# Reading a Nanobody Against a Ubiquitin-like Domain

Suppose a protein surface offers you a phenylalanine on a helix, with a lysine on the same helix and a strand in the same site. What would you set against the ring, and what against the charge?

The target is a ubiquitin-like domain-containing protein from Actinomycetes. The binder is a nanobody, numbered sequentially along its chain.

Target sequence: MPGKSDDNFFDLAVKSTSGVFTDRFNRNNKAKKVFDAAVSYFGLGSAGAVTYYLRREADGRTLDLNEQLDDLGLVDGDVLLLQTSQAQDG

Starting nanobody sequence: QVQLQESGGGLVQPGGSLRLSCAASGSNLVDYDMGWYRQVPGKERELVATIDNDDDPTFADSARGRFTISRGNAKNTVYLQMNNLKPEDTAVYYCWSLKLGPRIELTWGQGTQVTVSS

Backbone model:
């Protein structure tokens, strides 16, 4: 099939202590889609609840999964850090 | 400290239907998404369906048009209605919950077996 339009898509990498992957995401989706991909790729979670944070490597911002990717100022090739503990602990 | 309890799995003939239920307890569920993954032994887990806090569903391509997902009135129970089941739908189905926000809480249930066979 001839190519699809890629205007709404970009590549993001997700890095964790278990490795890294890159996948293509629609900018109009919520950041939750990136976390869903990470769940599948890294096999996240266990019986019970586990806390995670997703941070942009370039500027250290913690992403809110309710926001759309294009509202987060992400660019093609950005790296997101998947962390299991709070960077700021109250 | 969310706890999830799945039910409704079982053996069904091709073309049949099953309804899975997932009851959540322990935490305030106002900001939680919920949904279902499935896993065939030896394969990666596959997302089946999600339902967000606004009750907007999403589906994997393999489920679209055949499965529906809904949330109970108190938002602590999620149902997966599976219609026109096929042998390739055979898997362990896991309920999950996800608290959205900068603090992400992910919880998995123990799973319920669905087998589609003659």
């Amino acid at each position: 099939m001839p190519g699809k339009s890629d205007d709404n898509f970009f590549d993001l990498a997700v890095k964790s202590t278990s490795g890294v992957f890159t996948d293509r995401f629609n900018r109009n989706n919520k950041a939750k889609k990136v976390f869903d991909a990470a769940v599948s790729y890294f096999g996240l979670g266990s019986a019970g609840a586990v806390t995670y944070y997703l941070r942009r490597e370039a500027d250290g911002r913690t992403l809110d999964l309710n926001e759309q990717l294009d509202d987060l100022g992400l660019v093609d090739g950005d790296v997101l850090l998947l962390q299991t503990s709070q960077a700021q602990d109250g | 400290q969310v706890q999830l309890q799945e039910s409704g799995g079982g053996l069904v003939q091709p073309g049949g239907s099953l309804r899975l239920s997932c009851a959540a307890s322990g935490s305030n569920l106002v900001d939680y998404d919920m949904g279902w993954y499935r896993q065939v032994p030896g394969k990666e887990r596959e997302l089946v369906a999600t339902i967000d806090n606004d009750d907007d569903p999403t589906f994997a391509d393999s489920a679209r048009g055949r499965f529906t997902i809904s949330r109970g009135n108190a938002k602590n129970t999620v149902y997966l209605q599976m219609n026109n089941l096929k042998p390739e739908d055979t898997a362990v189905y896991y309920c999950w919950s996800l608290k959205l926000g900068p603090r992400i809480e992910l919880t998995w249930g123990q799973g319920t077996q669905v087998t589609v066979s003659s």

That phenylalanine is the target's Phe35. In the starting design, Leu98, Ile104 and Leu106, all in the nanobody's CDR3 loop, pack on it. The backbones of Ile104 and Leu106 also hydrogen-bond with those of the target's Tyr52 and Val50. The lysine is Lys32, and the binder's Asp33, in CDR1, meets it with a salt bridge.

The structures here are computed, and so is every verdict on binding; nothing has been measured. Each mutant starts from the working design and replaces it only if it is predicted to bind better.

## 1. T50Y + L98W + L106Y

Start with three larger aromatics. The binder's Thr50, in CDR2, only grazes Lys32. Leu98 packs on Lys32 and Phe35, and Leu106 on Phe35, Leu44 and Tyr52. Does this mutant keep, exceed or fall short of the working design's binding?

It is predicted to fall far short. The model finds no placement it trusts, so there are no new contacts to read. Three added rings may be more bulk than the site accepts, but no single mutation can be blamed.

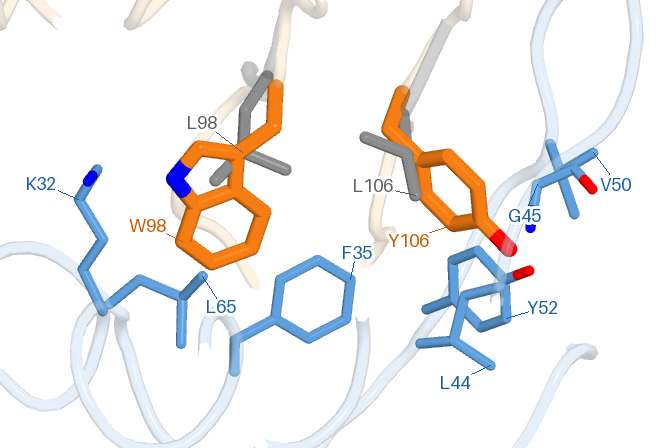
L98W and L106Y, old side chains gray and new ones orange, near the target's Phe35, Leu44 and Tyr52 in blue, with the mutant laid onto the earlier design's pose. Throughout, dashed lines are the polar contacts of just the one model drawn; some don't hold up in repeat predictions, and the text doesn't count them.

## 2. R103D

Now a single mutation, in CDR3. Arg103 packs on the target's Thr51 and Tyr53. What happens to affinity when its positive charge becomes a negative one on a shorter side chain?

It is predicted to be plainly enhanced, and R103D is carried forward. Asp103 still packs on Tyr53 but no longer on Thr51, while the unchanged Ile104 now also reaches Leu54. Do these contacts explain the gain? Not by themselves.

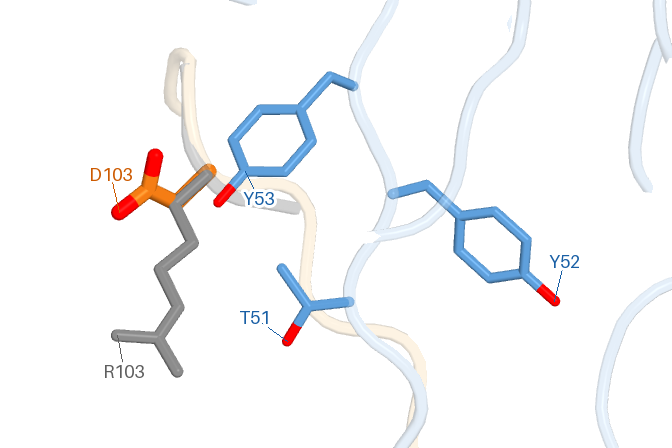
R103D beside the target's Thr51, Tyr52 and Tyr53.

## 3. N53Q + L100Q + P102L

Asn53, in CDR2, has no steady contact. In CDR3, Leu100 packs on Lys32, Leu65 and Asn66, and Pro102 on Asp64. Is binding tighter or looser with all three replaced?

Looser, by prediction. Gln100 hydrogen-bonds to Asn66 and packs on it, but leaves Lys32 and Leu65. Leu102 adds Thr62 to Asp64, and Gln53 still finds nothing steady. Leu98 regains Lys32, while Ile104 loses Leu54 and Leu106 loses Leu44. Putting a polar side chain at 100 probably costs greasy packing, though the mutations are not separated.

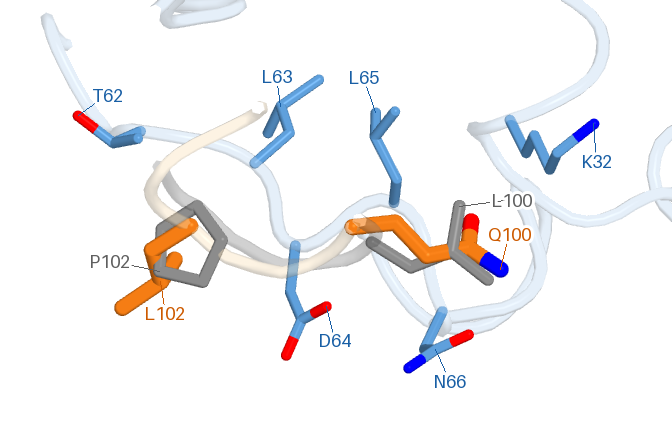
L100Q and P102L near the target's Lys32, Thr62, Asp64, Leu65 and Asn66.

## 4. E105I

Glu105, in CDR3, packs on the target's Ala49. Would a greasy isoleucine there make the binder better?

Probably not; it is predicted to be worse. Ile105 gives up Ala49 and packs on Thr51 instead. The mutation stands alone, so the loss belongs to it, but one contact traded for another does not tell us why.

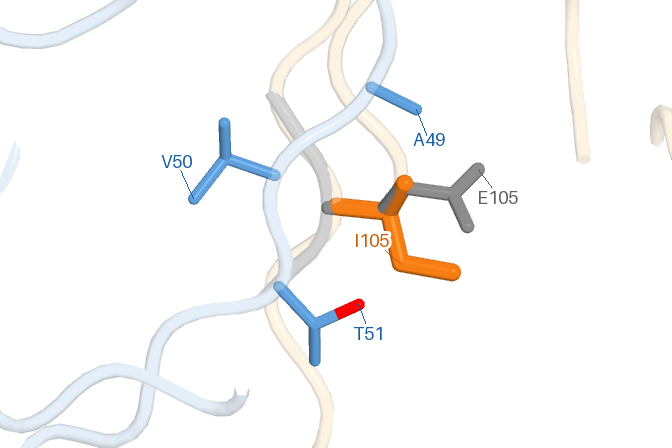
E105I near the target's Ala49, Val50 and Thr51.

## 5. D33Y + L98Y + I104F

Asp33 packs on Lys32 and forms a salt bridge with it. Leu98 packs on Phe35. Ile104 packs on Phe35, Tyr52, Tyr53, Leu54 and Leu65, and its backbone bonds with that of Tyr52. Can aromatics in all three places match the working design, or even exceed it?

The prediction says they fall far short. No reliable placement emerges, so the new contacts stay unknown. One likely cost is that tyrosine brings no negative charge to answer Lys32.

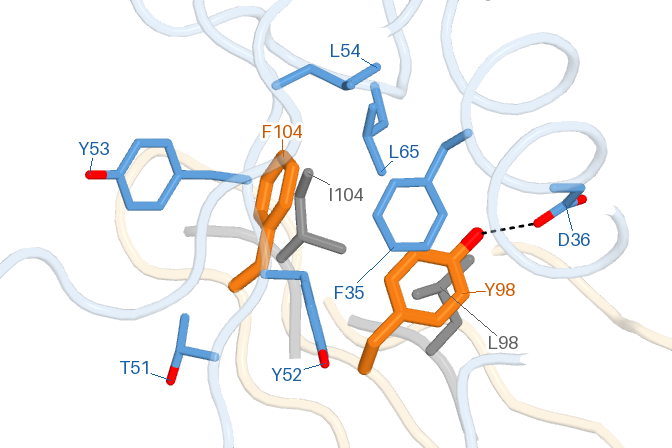
L98Y and I104F near the target's Phe35, Tyr52, Tyr53 and Leu65.

## 6. D33Y + D52E + L100F

Here is D33Y again, in new company. Asp52, in CDR2, also forms a salt bridge with Lys32, and Leu100 packs on Lys32, Leu65 and Asn66. Does affinity rise this time?

No, it is predicted to be strongly diminished, again without a dependable pose. Glu52 keeps its acid, but Tyr33 does not, and that may contribute. The shared result does not prove D33Y guilty.

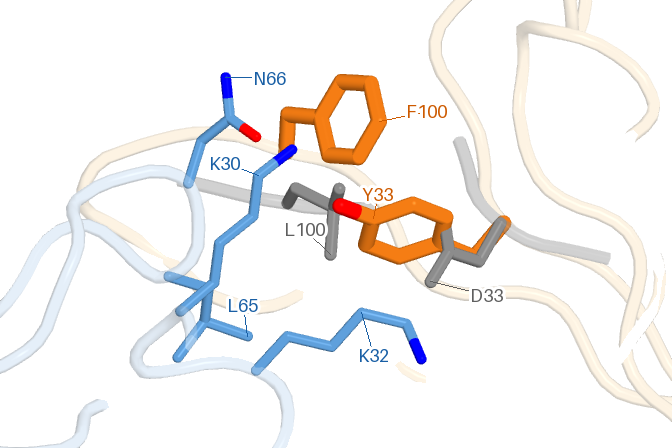
D33Y and L100F near the target's Lys30, Lys32, Leu65 and Asn66.

## 7. N53D + E105D + L106Q

Asn53 still has no steady contact, and Glu105 packs on Ala49. Leu106 packs on Leu44 and Tyr52, its backbone paired with that of Val50. Tighter or looser after these changes?

Much looser, the model predicts, and it cannot place the mutant with confidence. Glutamine is polar where leucine was greasy, which may suit this pocket poorly. The other mutations could share the blame.

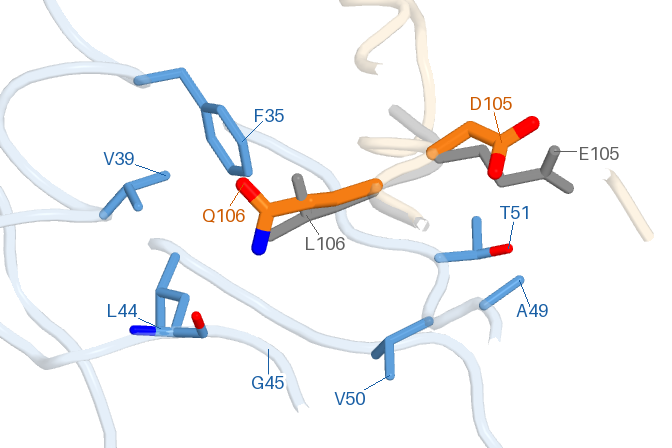
E105D and L106Q near the target's Leu44, Ala49, Val50 and Thr51, with the mutant laid onto the earlier design's pose.

## 8. L98F + L100Y + I104Y

What if aromatics replace three greasy CDR3 residues together? Leu98 packs on Phe35, Leu100 on Lys32, Leu65 and Asn66, and Ile104 on Phe35, Tyr52, Tyr53, Leu54 and Leu65. Would that improve the binder?

Probably not; it is predicted to be far worse, with no settled pose. The rings are bulkier than the side chains they replace, and crowding is a fair guess.

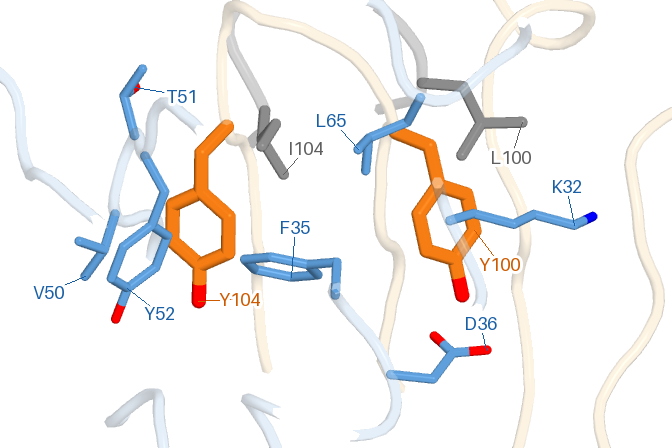
L100Y and I104Y near the target's Lys32, Phe35, Tyr52 and Leu65, with the mutant laid onto the earlier design's pose.

## 9. D33P + D52F + L106V

Asp33 and Asp52 both form salt bridges with Lys32. Leu106 packs on Leu44 and Tyr52 and pairs with Val50 through its backbone. Does the mutant hold on to the working design's binding?

It is predicted to fall far short, and its contacts cannot be read. Both acids that faced Lys32 are gone, which probably hurts, though L106V may hurt too.

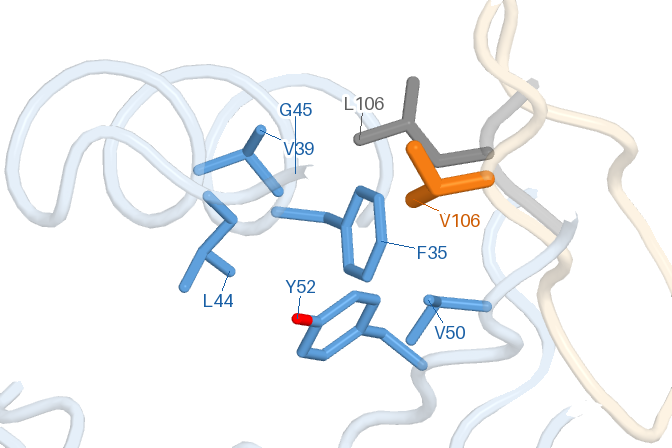
L106V near the target's Phe35, Val39, Leu44 and Tyr52.

## 10. L106I + T107R

Leu106 has the same partners as before, and its neighbour Thr107 packs on Ala49. Does a branched side chain at 106, with a long charged one at 107, enhance affinity?

No, the predicted affinity is diminished, though this time the pose is readable. Ile106 packs on Phe35, Leu44, Gly45 and Tyr52, but its backbone bond with Val50 is gone. Arg107 merely brushes Ala49. Leu98 gains Leu65, and Ile104 loses Leu54. The lost backbone bond may outweigh the extra packing.

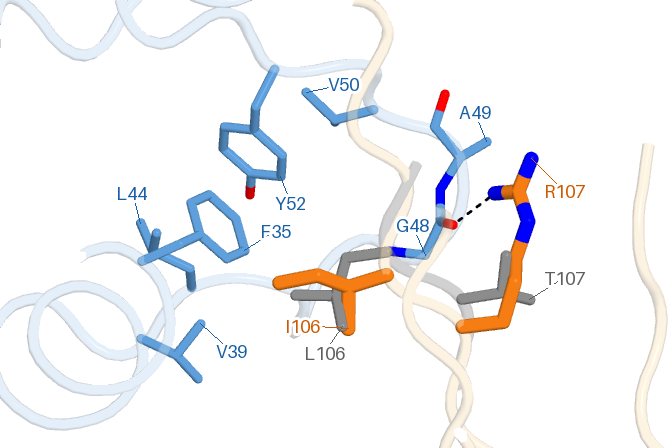
L106I and T107R near the target's Phe35, Leu44, Ala49 and Tyr52.

## 11. D31N + N53D + I104P

Asp31, in CDR1, and Asn53 have no steady contacts. Ile104 packs on Phe35, Tyr52, Tyr53, Leu54 and Leu65, and its backbone bonds with Tyr52's. Is the complex tighter or looser with proline there?

Far looser, by prediction, and no convincing pose appears. Proline's rigid ring is generally a poor match for backbone pairing, so I104P is a reasonable suspect, but only a suspect.

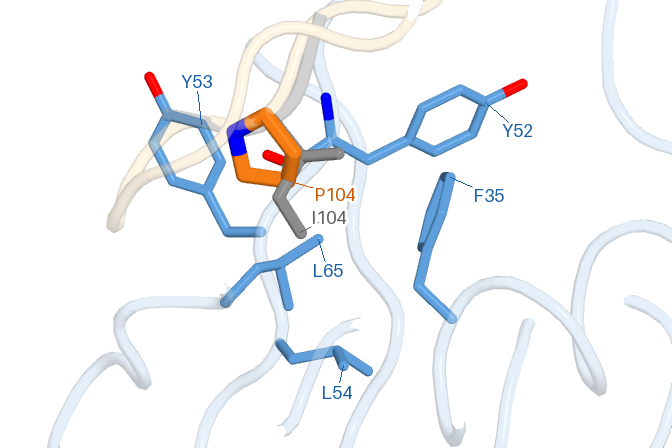
I104P near the target's Phe35, Tyr52, Tyr53, Leu54 and Leu65, with the mutant laid onto the earlier design's pose.

## 12. D103W + I104F + T107Q

Asp103 packs on Tyr53, Ile104 has the partners just described, and Thr107 packs on Ala49. Would larger side chains at all three make a better binder?

Probably not; the prediction is far worse, and the new contacts cannot be trusted. Added bulk beside Tyr53 and Phe35 may be hard to fit.

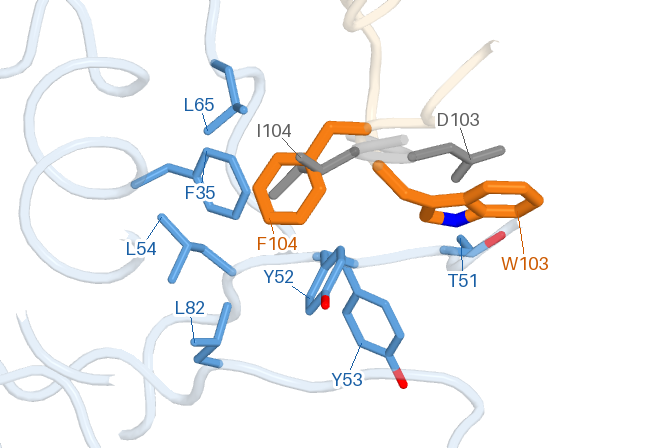
D103W and I104F near the target's Phe35, Thr51, Tyr52, Tyr53 and Leu65.

## 13. L98F + L106V

Leu98 packs on Phe35. Leu106 packs on Leu44 and Tyr52 and keeps its backbone bond with Val50. Is a larger side chain at one position and a smaller one at the other enough to retain binding?

No, the mutant is predicted to fall far short, with no clear pose. The change in size at both positions may upset the packing, but we cannot say which matters more.

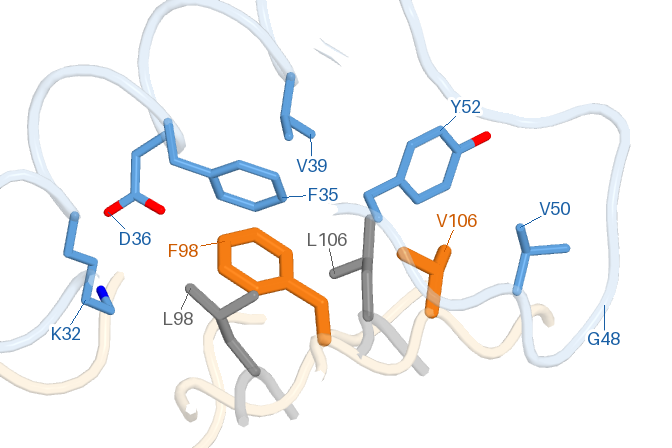
L98F and L106V near the target's Phe35, Val39, Val50 and Tyr52.

## 14. P102V

Pro102 packs on Asp64. Does affinity improve when valine takes its place, with nothing else altered?

No, it is predicted to be diminished. Yet Val102 packs on Asp64 just as proline did. What explains the loss? The contacts offer no answer.

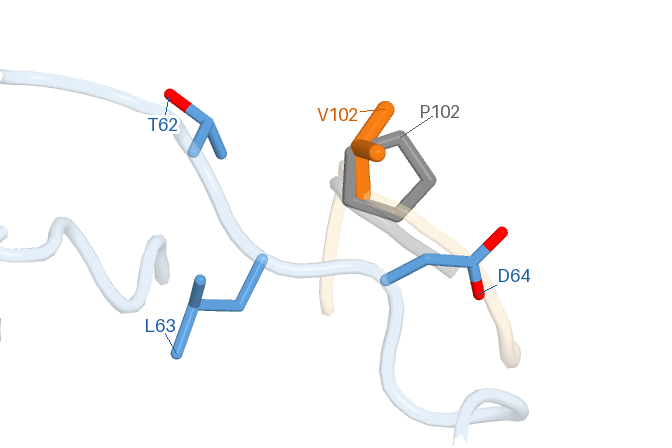
P102V near the target's Thr62, Leu63 and Asp64.

## 15. D33G + L98I + P102I

Asp33 holds its salt bridge with Lys32, Leu98 packs on Phe35, and Pro102 on Asp64. Tighter or looser now?

Looser, by prediction. Gly33 has no steady contact. Ile98 stays on Phe35, and Ile102 packs on Thr62 as well as Asp64. Asp52 now packs on Lys32, but Leu100 loses Leu65 and Ile104 loses Leu54. Losing the acid at 33 is a likely part of the cost.

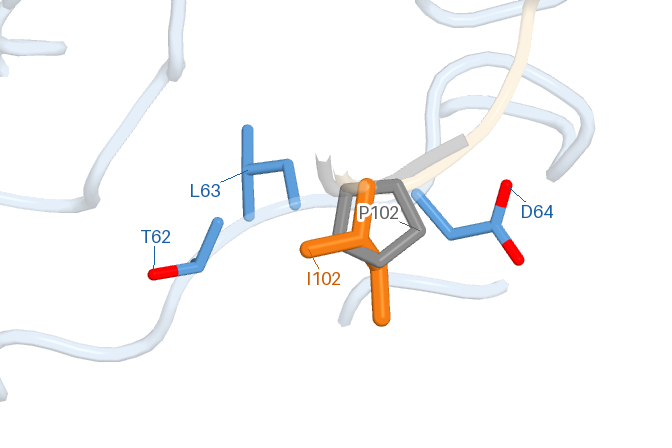
P102I near the target's Thr62, Leu63 and Asp64.

## 16. L100Y + D103Q

Leu100 packs on Lys32, Leu65 and Asn66, and Asp103 on Tyr53. Would tyrosine and glutamine serve better?

Probably not; the mutant looks worse in the prediction. Tyr100 hydrogen-bonds to Lys32 and packs on Lys32 and Asn66, but Leu65 is lost. Gln103 packs on both Thr51 and Tyr53. The lost greasy contact at Leu65 may count for more than the new hydrogen bond.

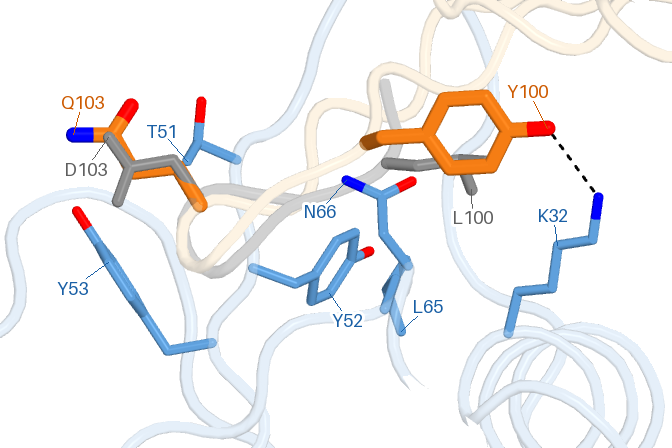
L100Y and D103Q near the target's Lys32, Thr51, Tyr53, Leu65 and Asn66.

## 17. D33E + D54E

Here both acids stay acids and simply grow longer. Asp33 has its salt bridge with Lys32; Asp54, in CDR2, has no steady contact. Does the mutant retain, exceed or fall short of the working design's binding?

It is predicted to exceed it plainly, and both mutations are carried forward. Glu33 keeps Lys32, though it sits near the like-charged Asp36. Glu54 forms a new salt bridge with Lys30. Tyr37 hydrogen-bonds to Ser40, Asn53 to Asn66, and Asp52 packs on Lys32, while Ile104 loses Leu54 and Thr107 loses Ala49. The added charge pairing probably helps, but the two mutations are never separated.

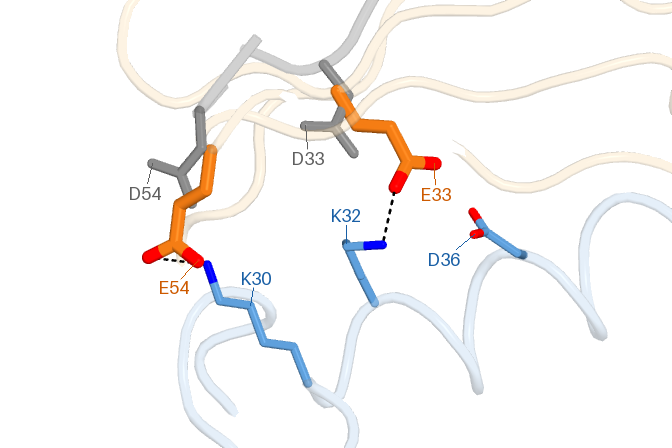
D33E and D54E near the target's Lys30, Lys32 and Asp36.

## 18. N53S + P102V + L106M

P102V returns, now with partners. Asn53 hydrogen-bonds to Lys30 and Asn66, Pro102 packs on Asp64, and Leu106 packs on Leu44 and Tyr52, its backbone paired with Val50's. Is affinity enhanced?

Yes, the prediction is a large enhancement, and all three mutations are carried forward. Met106 packs on Phe35, Val39, Leu44 and Tyr52 and keeps the backbone bond. Val102 packs on Thr62 and Asp64, while Ser53 has no steady contact. Arg45 now packs on Gly45, and the backbones of Leu100 and Gly101 bond to Asn66 and Leu65. Glu33 no longer crowds Asp36, but Tyr37 loses Ser40 and Asp52 loses its packing on Lys32.

Methionine's long, greasy side chain may suit the pocket, but the credit is shared.

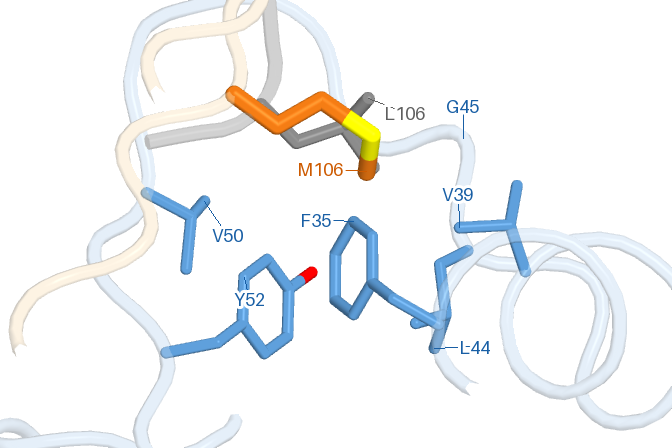
L106M near the target's Phe35, Val39, Leu44, Val50 and Tyr52.

## 19. G101K + D103L + I104H

Gly101's backbone bonds with that of Leu65. Asp103 packs on Thr51 and Tyr53, and Ile104 on Phe35, Tyr52, Tyr53 and Leu65. Tighter or looser when all three change?

Much looser, by prediction, with no pose to rely on. Histidine is more polar than isoleucine and may sit poorly against Phe35, though the other mutations may also do harm.

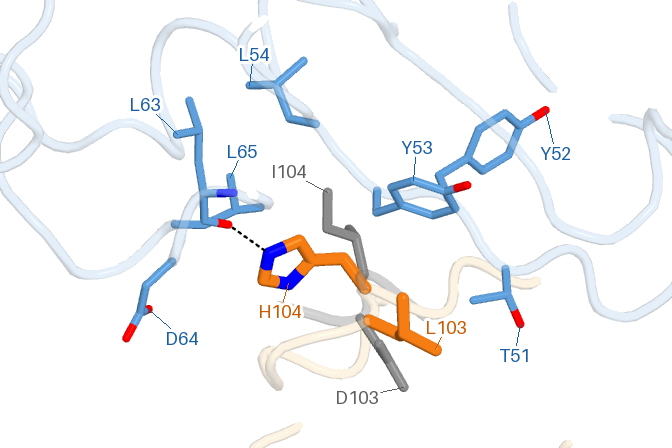
D103L and I104H near the target's Thr51, Tyr52, Tyr53, Asp64 and Leu65.

## The design that remains

The best prediction belongs to the mutant with N53S + P102V + L106M, built on R103D and D33E + D54E. It is predicted to bind far better than the starting design.

Final nanobody sequence: QVQLQESGGGLVQPGGSLRLSCAASGSNLVDYEMGWYRQVPGKERELVATIDSEDDPTFADSARGRFTISRGNAKNTVYLQMNNLKPEDTAVYYCWSLKLGVDIEMTWGQGTQVTVSS

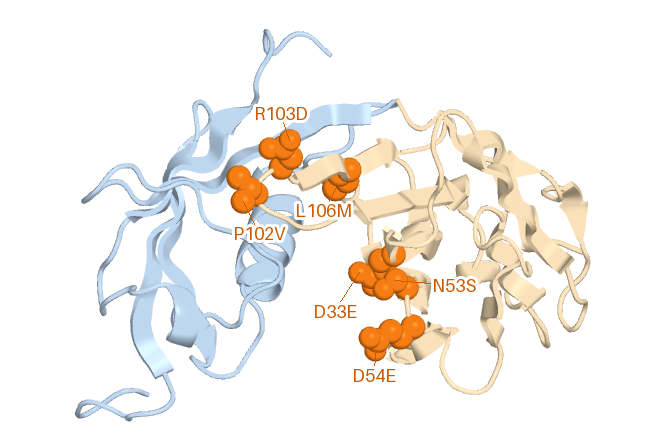
The whole final complex, target pale blue and binder pale orange, with the side chains that differ from the start as orange spheres.

## What does this target want from a binder?

First, a greasy CDR3 against Phe35, Tyr52 and Leu65. The predictions favor leucine at 98 and 100 and isoleucine at 104. Every replacement tried at these positions sat in a losing mutant, aromatic or not, though always alongside other mutations. At 106 they favor methionine, again tested only in company; tyrosine, glutamine, valine and isoleucine all appeared in losing mutants.

Second, an acid at 33 for Lys32. Glutamate appears in the best design, while tyrosine, proline and glycine appear only in losers. Glutamate at 54, which meets Lys30 when introduced, arrived with D33E, so its own worth is unproven. Aspartate at 52 is the safer choice.

Which lessons rest on single mutations? Aspartate is favored over arginine at 103, and glutamate over isoleucine at 105. Valine at 102 depends on its setting: worse alone, yet part of the best design.

What should you avoid? The predictions advise against crowding CDR3 with large rings, removing the acid that faces Lys32, and disturbing the backbone pairing with Val50 and Tyr52. Position 53 teaches little, since its mutations never stood alone.